# Design review: a nanobody against a DjlA domain protein

The target is a co-chaperone DjlA N-terminal domain-containing protein from a Pseudomonadota bacterium. The site reviewed here is mostly helical, with a short loop, and mixes hydrophobic side chains with many acidic ones.

Target sequence: MTTFKKTLSTEEKEIYLKALIYILSKEERKCADNDEYLRQQAEQAGFDPAAVKKIKPAKKADDLIKELKQVSSMRLKRYIIREMIMLAMANHELSDEEMAAIYTIGMNIGIKEDKINDFFLWAAEGLEWQLAGVKLVEEDL

Starting nanobody sequence: QVQLVESGGGLVQPGRSLRLSCAASGYLFRFSRMAWYRQAPGKQRELVASISPLGGTDYADSVKGRFTISRDNGKNTVYLQMNSLKPEDTAVYYCNVERYDYWGQGTQVTVSS

This is the structural model for those sequences.
């Protein structure tokens, strides 16, 4: 199990959570449990879950891009984009708007398009793997 | 997990046009760079055109300005519009998912007077 999120500074944890909040704002109302998801992500990162509500949402992609450019670590930039992709795909309903936003943000912070393609493909394969597991449990009942 | 089916090939006269289609199944199409390759008899397979998930395109120099690659993510289909065909374009054309070794069966294009 990776502890990478726990090694981040408080400021880095906040920008990580801000990126997740931004992606959630692009979804049509798909889940009433966005607050619970964000609280769980904060706990896993070692960020105070009660402080998540104090994070000011980015309203535009440009605002988030400016903050992400302050991150010096390409590892963290890539990690954030991967986690945004995982979140966008978790509902099985990835919108064109969410996809375009992720490419725009990732490429503007220095991640090459092919790397972002790799993350999307990796996430899609993982989702199919999970669905196959559900099928194994449920088949022939 | 990806099945690729090319269609639209045929025999045409020089200067004419053809439109190739590649229907894909599975989740990989939407997130994959798709490509068309071609292979003439006795030659190595060569890249013709590719298109990214967001629609960014690349072309071989030999086809620039004559061929156009496009994709319809709603239909899981990639297209190759081939205009001003030349005898040198004669080949089997293959659809490909660039990140994986998934290929279609190919479709024959023959350009002869």
């Amino acid at each position: 199990m990776t502890t990478f999120k726990k090694t981040l500074s408080t400021e880095e944890k906040e920008i990580y959570l801000k990126a997740l909040i931004y992606i959630l704002s692009k979804e049509e109302r798909k889940c009433a449990d966005n607050d619970e998801y964000l609280r769980q992500q904060a706990e896993q990162a070692g960020f105070d879950p009660a402080a998540v509500k104090k994070i000011k949402p980015a309203k535009k992609a440009d605002d988030l891009i400016k903050e992400l450019k302050q991150v010096s670590s390409m590892r963290l930039k890539r990690y954030i984009i991967r986690e945004m992709i995982m979140l966008a795909m978790a509902n099985h309903e990835l919108s064109d708007e969410e996809m375009a936003a992720i490419y725009t943000i990732g490429m503007n912070i220095g991640i090459k398009e092919d790397k972002i393609n790799d993350f999307f493909l990796w996430a899609a394969e993982g989702l199919e793997w999970q669905l196959a597991g559900v099928k194994l449990v449920e088949e022939d009942l | 997990q990806v099945q690729l089916v090319e269609s639209g090939g045929g025999l045409v006269q020089p200067g004419r046009s053809l439109r190739l289609s590649c229907a894909a199944s599975g989740y990989l199409f939407r997130f994959s760079r798709m490509a068309w390759y071609r292979q003439a008899p006795g030659k190595q397979r060569e890249l013709v055109a590719s298109i990214s998930p967001l629609g960014g395109t690349d072309y071989a120099d030999s086809v620039k300005g004559r061929f156009t690659i496009s994709r319809d993510n709603g239909k899981n289909t990639v297209y190759l519009q081939m205009n001003s065909l030349k005898p040198e374009d004669t080949a089997v054309y293959y659809c490909n998912v660039e990140r994986y070794d998934y290929w279609g069966q190919g479709t024959q294009v023959t350009v002869s007077s």

All structures and outcomes were computed by a model that assesses predicted interfaces, and none was measured. Residues are numbered sequentially along each chain, without an antibody numbering scheme. Each trial changed the working design, meaning the best binder up to that point.

## 1. Phe31Tyr + Asp101Arg

These changes fell in CDR1 and CDR3. The starting binder could not be placed reliably on the target, so neither old residue had assignable contacts. The modelled interface improved greatly, and the pair entered the working design.

Tyr31 lay against target Met89, Leu94, Met99, Phe120 and Ala124 and hydrogen-bonded to the Leu94 backbone. A ring with a polar tip plausibly suited this hydrophobic patch. Arg101 had no steady partner, but its charge may have suited the acidic surface, so the credit could not be divided.

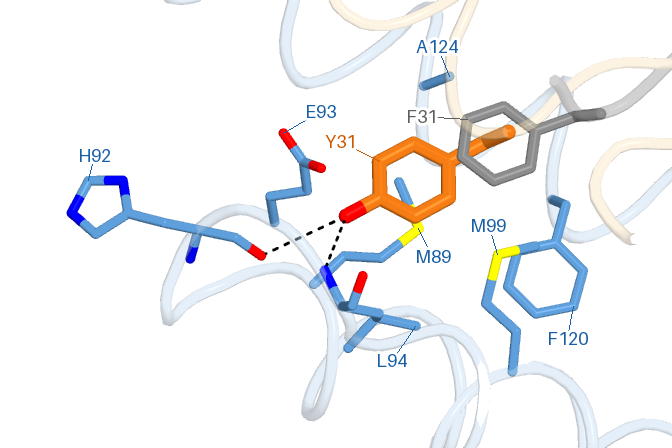
Phe31Tyr, with the old side chain gray, the new one orange and target residues blue, including Met89, Leu94, Met99 and Phe120. Each close-up shows one of several predicted models, with close polar atoms joined by dashes; the description keeps to bonds found in a majority of the models.

## 2. Tyr27Asp

Tyr27 in CDR1 rested on target Ala124, Leu127 and Glu128, with a backbone hydrogen bond to Glu128. With aspartate there, the modelled interface deteriorated sharply, and no reliable pose remained. Losing the ring and bringing a negative charge near Glu128 probably both hurt.

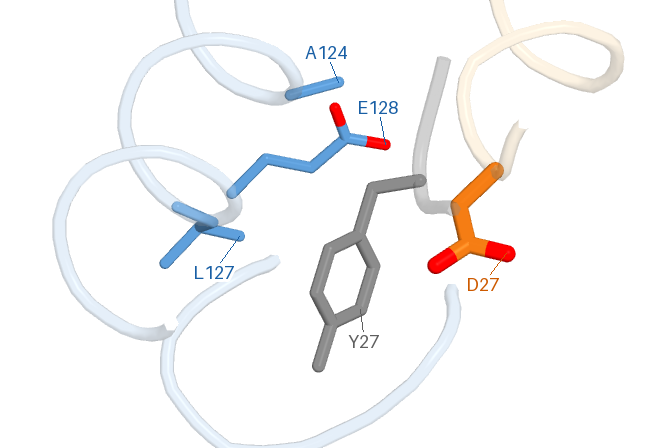
Tyr27Asp beside target Ala124, Leu127 and Glu128.

## 3. Gly26Leu + Leu54Lys

Gly26 in CDR1 only grazed target Glu128, while Leu54 in CDR2 sat against target Asp96, Met99 and Ala100. The modelled interface deteriorated greatly, leaving the binder's placement uncertain. Lysine may have fitted poorly against the nonpolar methionine and alanine, although either change could have been responsible.

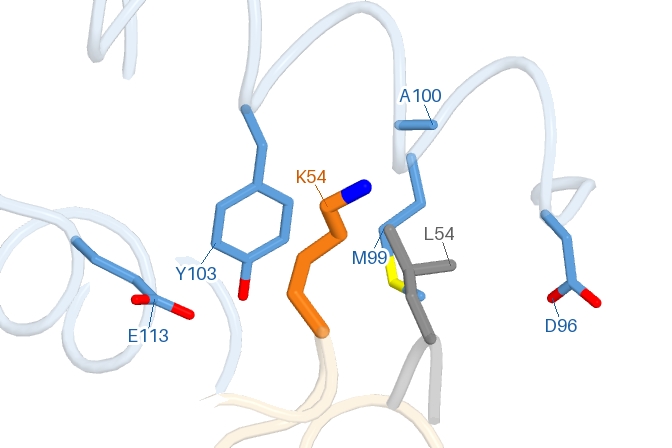
Leu54Lys with target Asp96, Met99, Ala100, Tyr103 and Glu113.

## 4. Leu54Asp

This trial changed only Leu54, the binder's contact with target Asp96, Met99 and Ala100. A large deterioration of the modelled interface followed, with no dependable pose. Aspartate likely gave up hydrophobic packing while being repelled by Asp96.

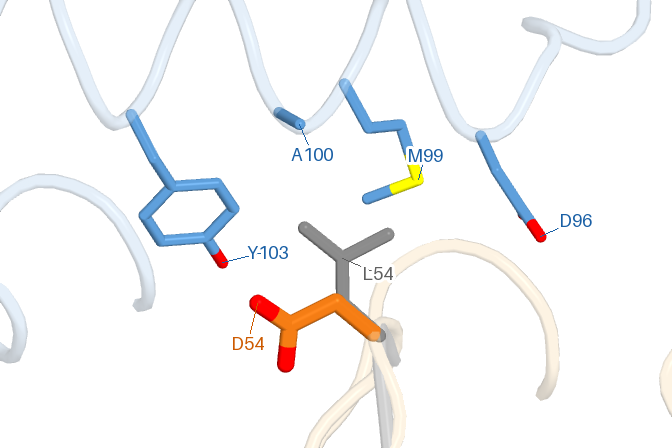
Leu54Asp laid onto the earlier design's pose, near target Asp96, Met99, Ala100 and Tyr103.

## 5. Gly26Arg + Glu98Asn

Both old residues made marginal contact, Gly26 with target Glu128 and Glu98, in CDR3, with target Leu121. The modelled interface improved, and both changes were carried forward.

Arg26 formed a salt bridge with target Glu93 and a backbone hydrogen bond to Glu128. Asn98 touched target Asn117 and Leu121 and hydrogen-bonded to the Asn117 backbone. Binder Arg101 took over Arg99's salt bridge to target Asp118 and reached Leu121, while binder Ser25 bonded to Glu128. Adding a base and removing an acid both plausibly suited this site.

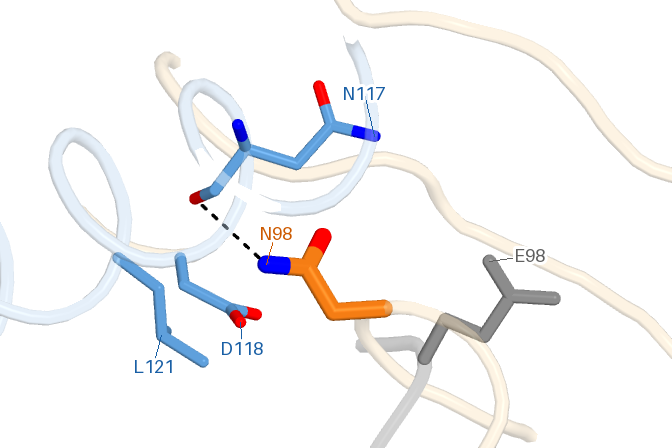
Glu98Asn with target Asn117, Asp118 and Leu121.

## 6. Tyr27Asp + Leu54Thr

Tyr27 now covered target Leu131 as well as Ala124, Leu127 and Glu128, and Leu54 still met target Asp96, Met99 and Ala100. The modelled interface deteriorated severely. No pose could be trusted, as with Tyr27Asp alone earlier, so the trial said little about threonine at position 54.

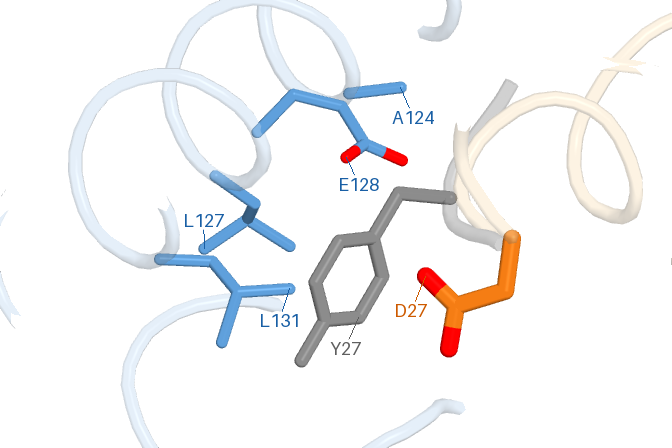
Tyr27Asp laid onto the earlier design's pose, beside target Ala124, Leu127, Glu128 and Leu131.

## 7. Tyr31Phe

This change removed only the hydroxyl of Tyr31, which occupied the target's hydrophobic patch and bonded to its Leu94 backbone. The modelled interface deteriorated.

Phenylalanine kept most of the packing but lost that bond and the contact with target Phe120. Binder Arg26 and Arg30 also lost their salt bridges to target Glu93, although binder Tyr27 gained a hydrogen bond to target His92. The hydroxyl probably helped align CDR1 with the target's loop.

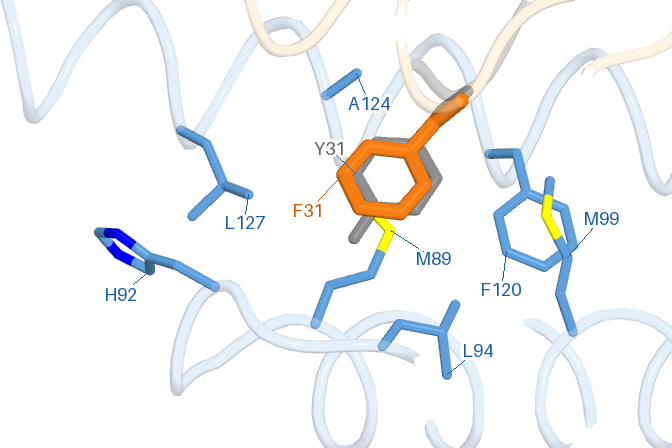
Tyr31Phe among target Met89, His92, Leu94, Met99 and Phe120.

## 8. Tyr31Trp

A larger ring replaced Tyr31 amid target Met89, Leu94, Met99, Phe120 and Ala124. Here the modelled interface deteriorated greatly.

Tryptophan reached target Leu127 but lost Phe120 and the Leu94 hydrogen bond. Binder residues 26, 28 and 30 each gave up a contact, and new polar contacts from CDR3 did not compensate. The extra bulk may have displaced CDR1.

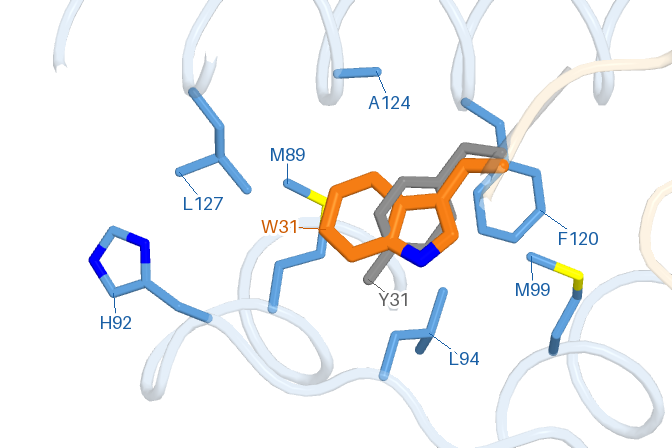
Tyr31Trp with target Met89, Leu94, Phe120 and Leu127.

## 9. Tyr31Trp + Leu54Ala

Tyr31 and Leu54 both touched target Met99, the first within the hydrophobic patch and the second alongside target Asp96 and Ala100. Changing them together made the modelled interface deteriorate sharply, and the binder had no settled placement. Since tryptophan alone had retained a pose, shortening Leu54 probably removed further support.

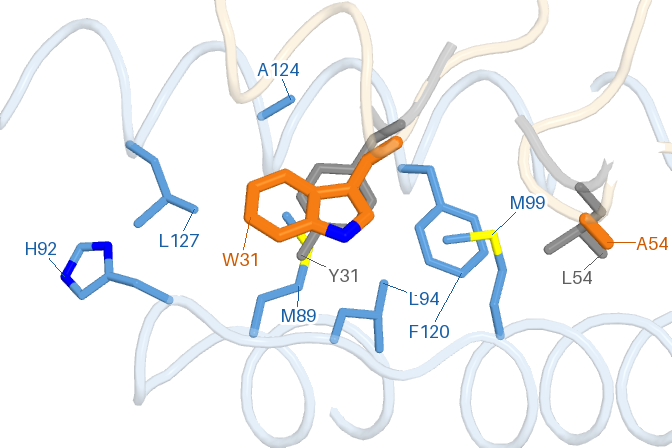
The Tyr31Trp + Leu54Ala variant near target Met89, Leu94, Met99 and Phe120.

## 10. Tyr31Val

A small branched side chain replaced Tyr31, whose ring spanned the hydrophobic patch to the target's Leu94 backbone. The modelled interface deteriorated.

Valine touched target Met89, Met99, Phe120 and Leu121 but no longer reached Leu94 or Ala124. Binder Arg30 lost target Glu93, and binder Leu28 lost Leu121. Hydrophobic contact alone seemed insufficient here, though a smaller residue cost less than tryptophan had.

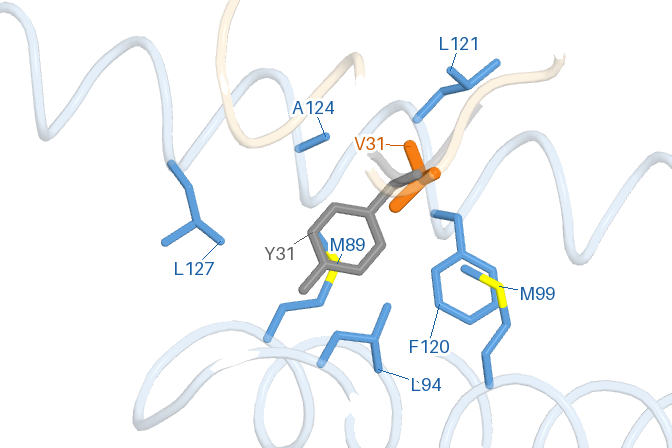
Tyr31Val among target Met89, Leu94, Met99, Phe120 and Leu121.

## 11. Arg26Asn + Tyr31Phe

Both old residues engaged the target's loop, Arg26 through a salt bridge to Glu93 and Tyr31 through its bond to Leu94. The deterioration of the modelled interface was large, and no credible pose emerged. This went beyond Tyr31Phe alone, suggesting that arginine offered something neutral asparagine could not, perhaps attraction to the acidic surface.

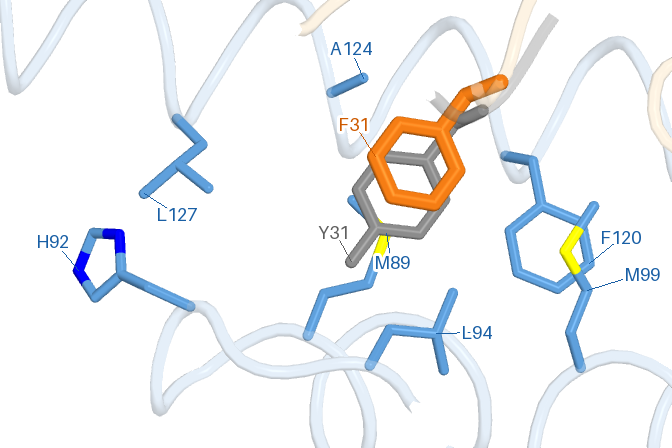
Tyr31Phe with target Met89, His92, Leu94 and Met99.

## 12. Arg33Ala + Arg99Ala

Arg33 in CDR1 formed a salt bridge with target Glu113, and Arg99 in CDR3 formed one with target Asp114. With both shortened, the modelled interface deteriorated.

Neither alanine kept a steady contact. Binder Asn98 shifted its hydrogen bond from target Asn117 to Asp118, and binder Leu28 left target Leu121. The missing charge pairs were the likely cause, but their separate contributions remained unknown.

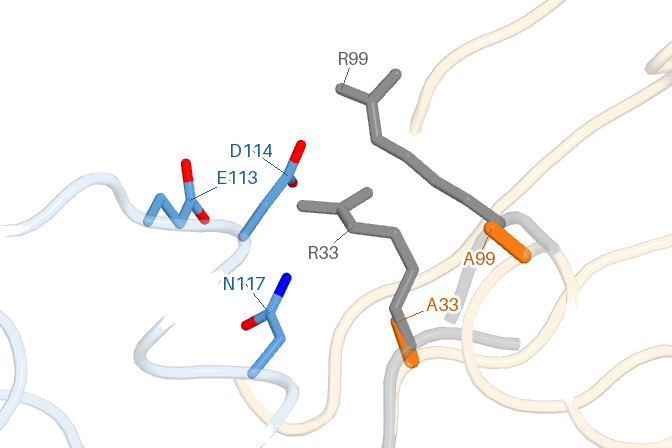
Arg33Ala + Arg99Ala with target Glu113, Asp114 and Asn117.

## 13. Leu28Ala + Tyr31Phe

Within CDR1, Leu28 leaned on target Leu121, and Tyr31 filled the neighbouring patch. The modelled interface deteriorated by a wide margin.

Ala28 made a backbone hydrogen bond to target Glu128 but lost Leu121. Phe31 kept only target Met89, Leu94 and Ala124, and binder Arg26 lost its polar contacts. As this was worse than Tyr31Phe alone, alanine may have been too small to support the loop.

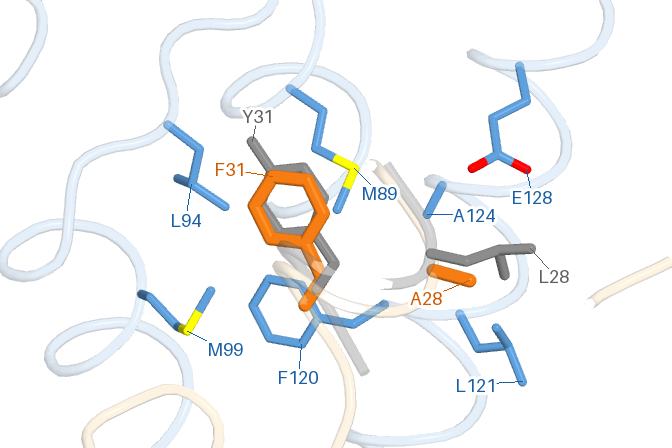
Leu28Ala + Tyr31Phe near target Leu94, Met99, Leu121 and Glu128.

## 14. Arg101Tyr + Tyr102Lys

These CDR3 neighbours both lay on target Leu121. Arg101 also paired with target Asp118, and Tyr102 touched and hydrogen-bonded to target Glu125. Exchanging the basic and aromatic positions made the modelled interface deteriorate.

Tyr101 took over the old tyrosine's contacts, but Lys102 found no lasting partner and the Asp118 bridge disappeared. Binder residues 28, 33 and 98 also lost contacts. The placement of the charge apparently mattered, since net charge was unchanged.

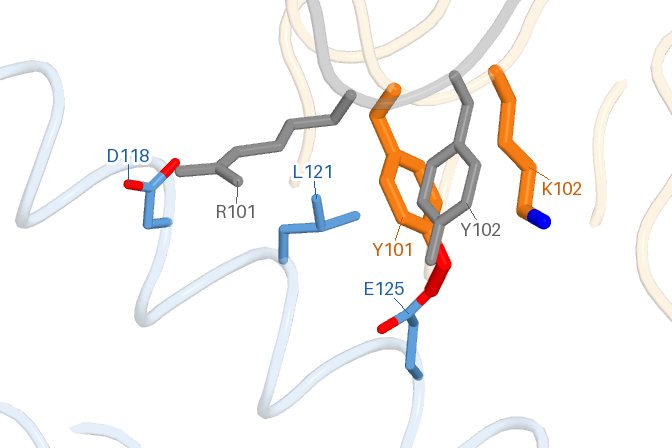
Arg101Tyr + Tyr102Lys with target Asp118, Leu121 and Glu125.

## 15. Arg26Leu

Arg26 reached target Glu93 with its side chain and target Glu128 through a backbone hydrogen bond. With leucine, the modelled interface deteriorated. The backbone bond survived, but the Glu93 bridge went, as did the bridge from binder Arg33 to target Glu113. This single change suggested a contribution from the charge at position 26.

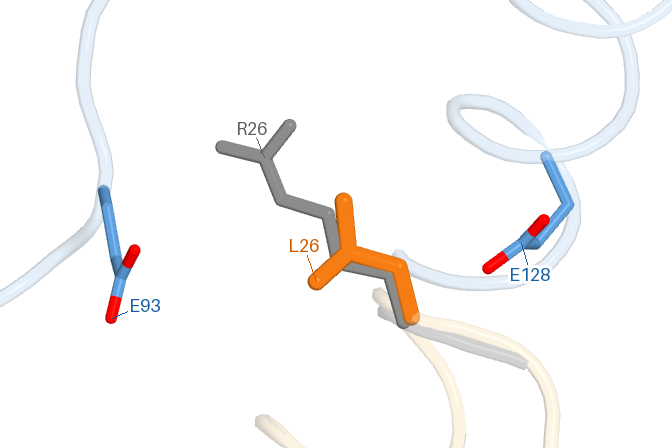
Arg26Leu with target Glu93 and Glu128.

## 16. Tyr31Phe + Arg101Asp

The starting residues returned in place of Tyr31, bonded to target Leu94, and Arg101, which met target Asp118 and Leu121. The modelled interface deteriorated greatly, and the pose became unreliable. Tyr31Phe alone had been milder, so aspartate probably added harm by turning attraction to Asp118 into repulsion.

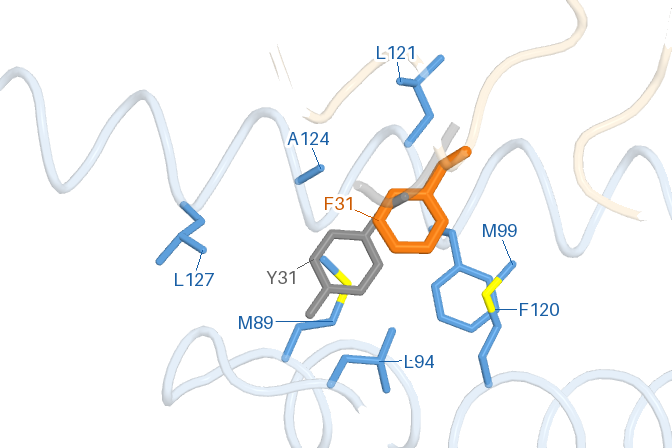
Tyr31Phe beside target Met89, Leu94, Phe120 and Leu121.

## 17. Pro53Lys + Arg101Lys

Pro53 in CDR2 touched target Met99, while Arg101 bridged to target Asp118 and lay against Leu121. The result was a deterioration of the modelled interface.

Lys53 kept Met99 and added hydrogen bonds to target Tyr103 and Asn117. Lys101 switched to target Glu125, and binder residues 28, 33 and 98 lost contacts. The new bonds apparently did not repay those losses, though neither change was tested alone.

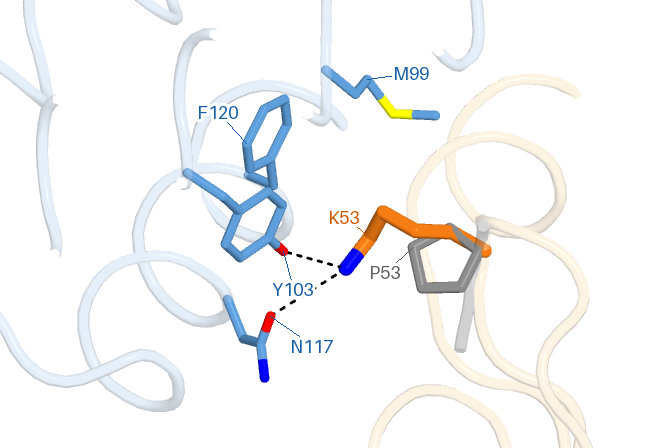
Pro53Lys with target Met99, Tyr103, Asn117 and Phe120.

## 18. Leu28Val

Leu28, resting on target Leu121, became the shorter, beta-branched valine. The modelled interface improved, and the change joined the working design.

Valine kept the Leu121 contact, and the binder's framework residue Val2 gained one with target Glu125. A more compact side chain may have let the binder settle better, but the contacts did not clearly explain the gain.

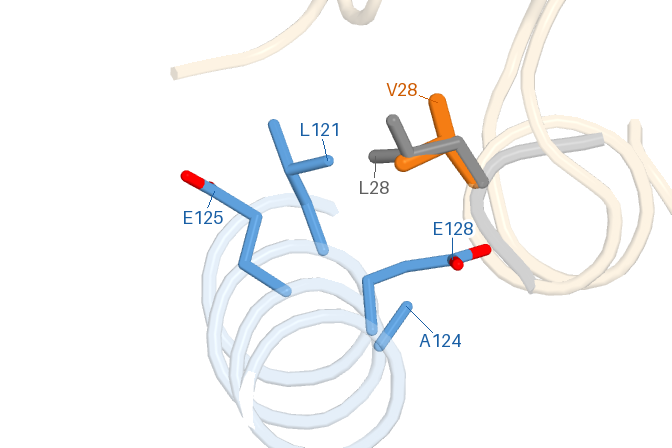
Leu28Val with target Leu121, Ala124, Glu125 and Glu128.

## The final design

The best design came from trial 18 and carried Gly26Arg + Leu28Val + Phe31Tyr + Glu98Asn + Asp101Arg. Its modelled interface was greatly improved over the start and was predicted with confidence.

Final nanobody sequence: QVQLVESGGGLVQPGRSLRLSCAASRYVFRYSRMAWYRQAPGKQRELVASISPLGGTDYADSVKGRFTISRDNGKNTVYLQMNSLKPEDTAVYYCNVNRYRYWGQGTQVTVSS

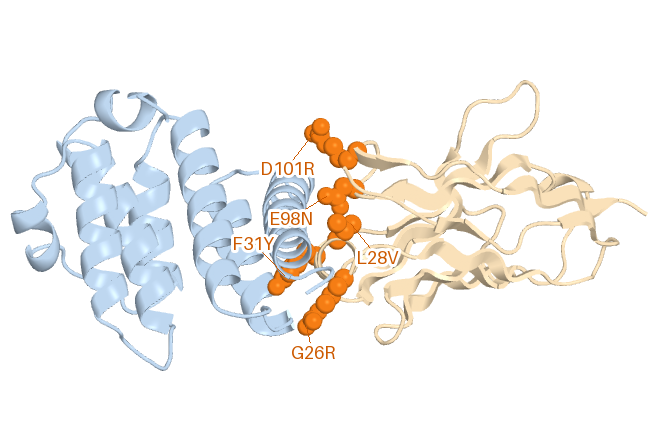
The whole final complex, with the target pale blue, the binder pale orange and side chains that differ from the start as orange spheres.

## What this target wants from a binder

The predictions favored a hydrophobic core supplied mainly by CDR1. Binder position 31 did best with tyrosine, which covered the target's patch around Met89, Met99 and Phe120 while bonding to the Leu94 backbone. Phenylalanine, valine and tryptophan all lacked that bond. Binder Tyr27 and Leu54 supplied further packing. Position 28 favored valine over leucine against target Leu121, while alanine, tested only alongside another change, appeared too small.

Around that core, the predictions favored well-placed positive charge: binder Arg26 and Arg30 toward target Glu93, Arg99 toward Asp114, and Arg101 toward Asp118. Binder Asn98 and Tyr102 added neutral hydrogen bonds to target Asn117 and Glu125. Of these positions, only 26 was changed alone, and Arg30 was never varied.

The modelled results argued against acidic residues at binder positions 27, 54 and 101, against extra bulk at 31, and against removing or relocating the positive charges that met the target's acids.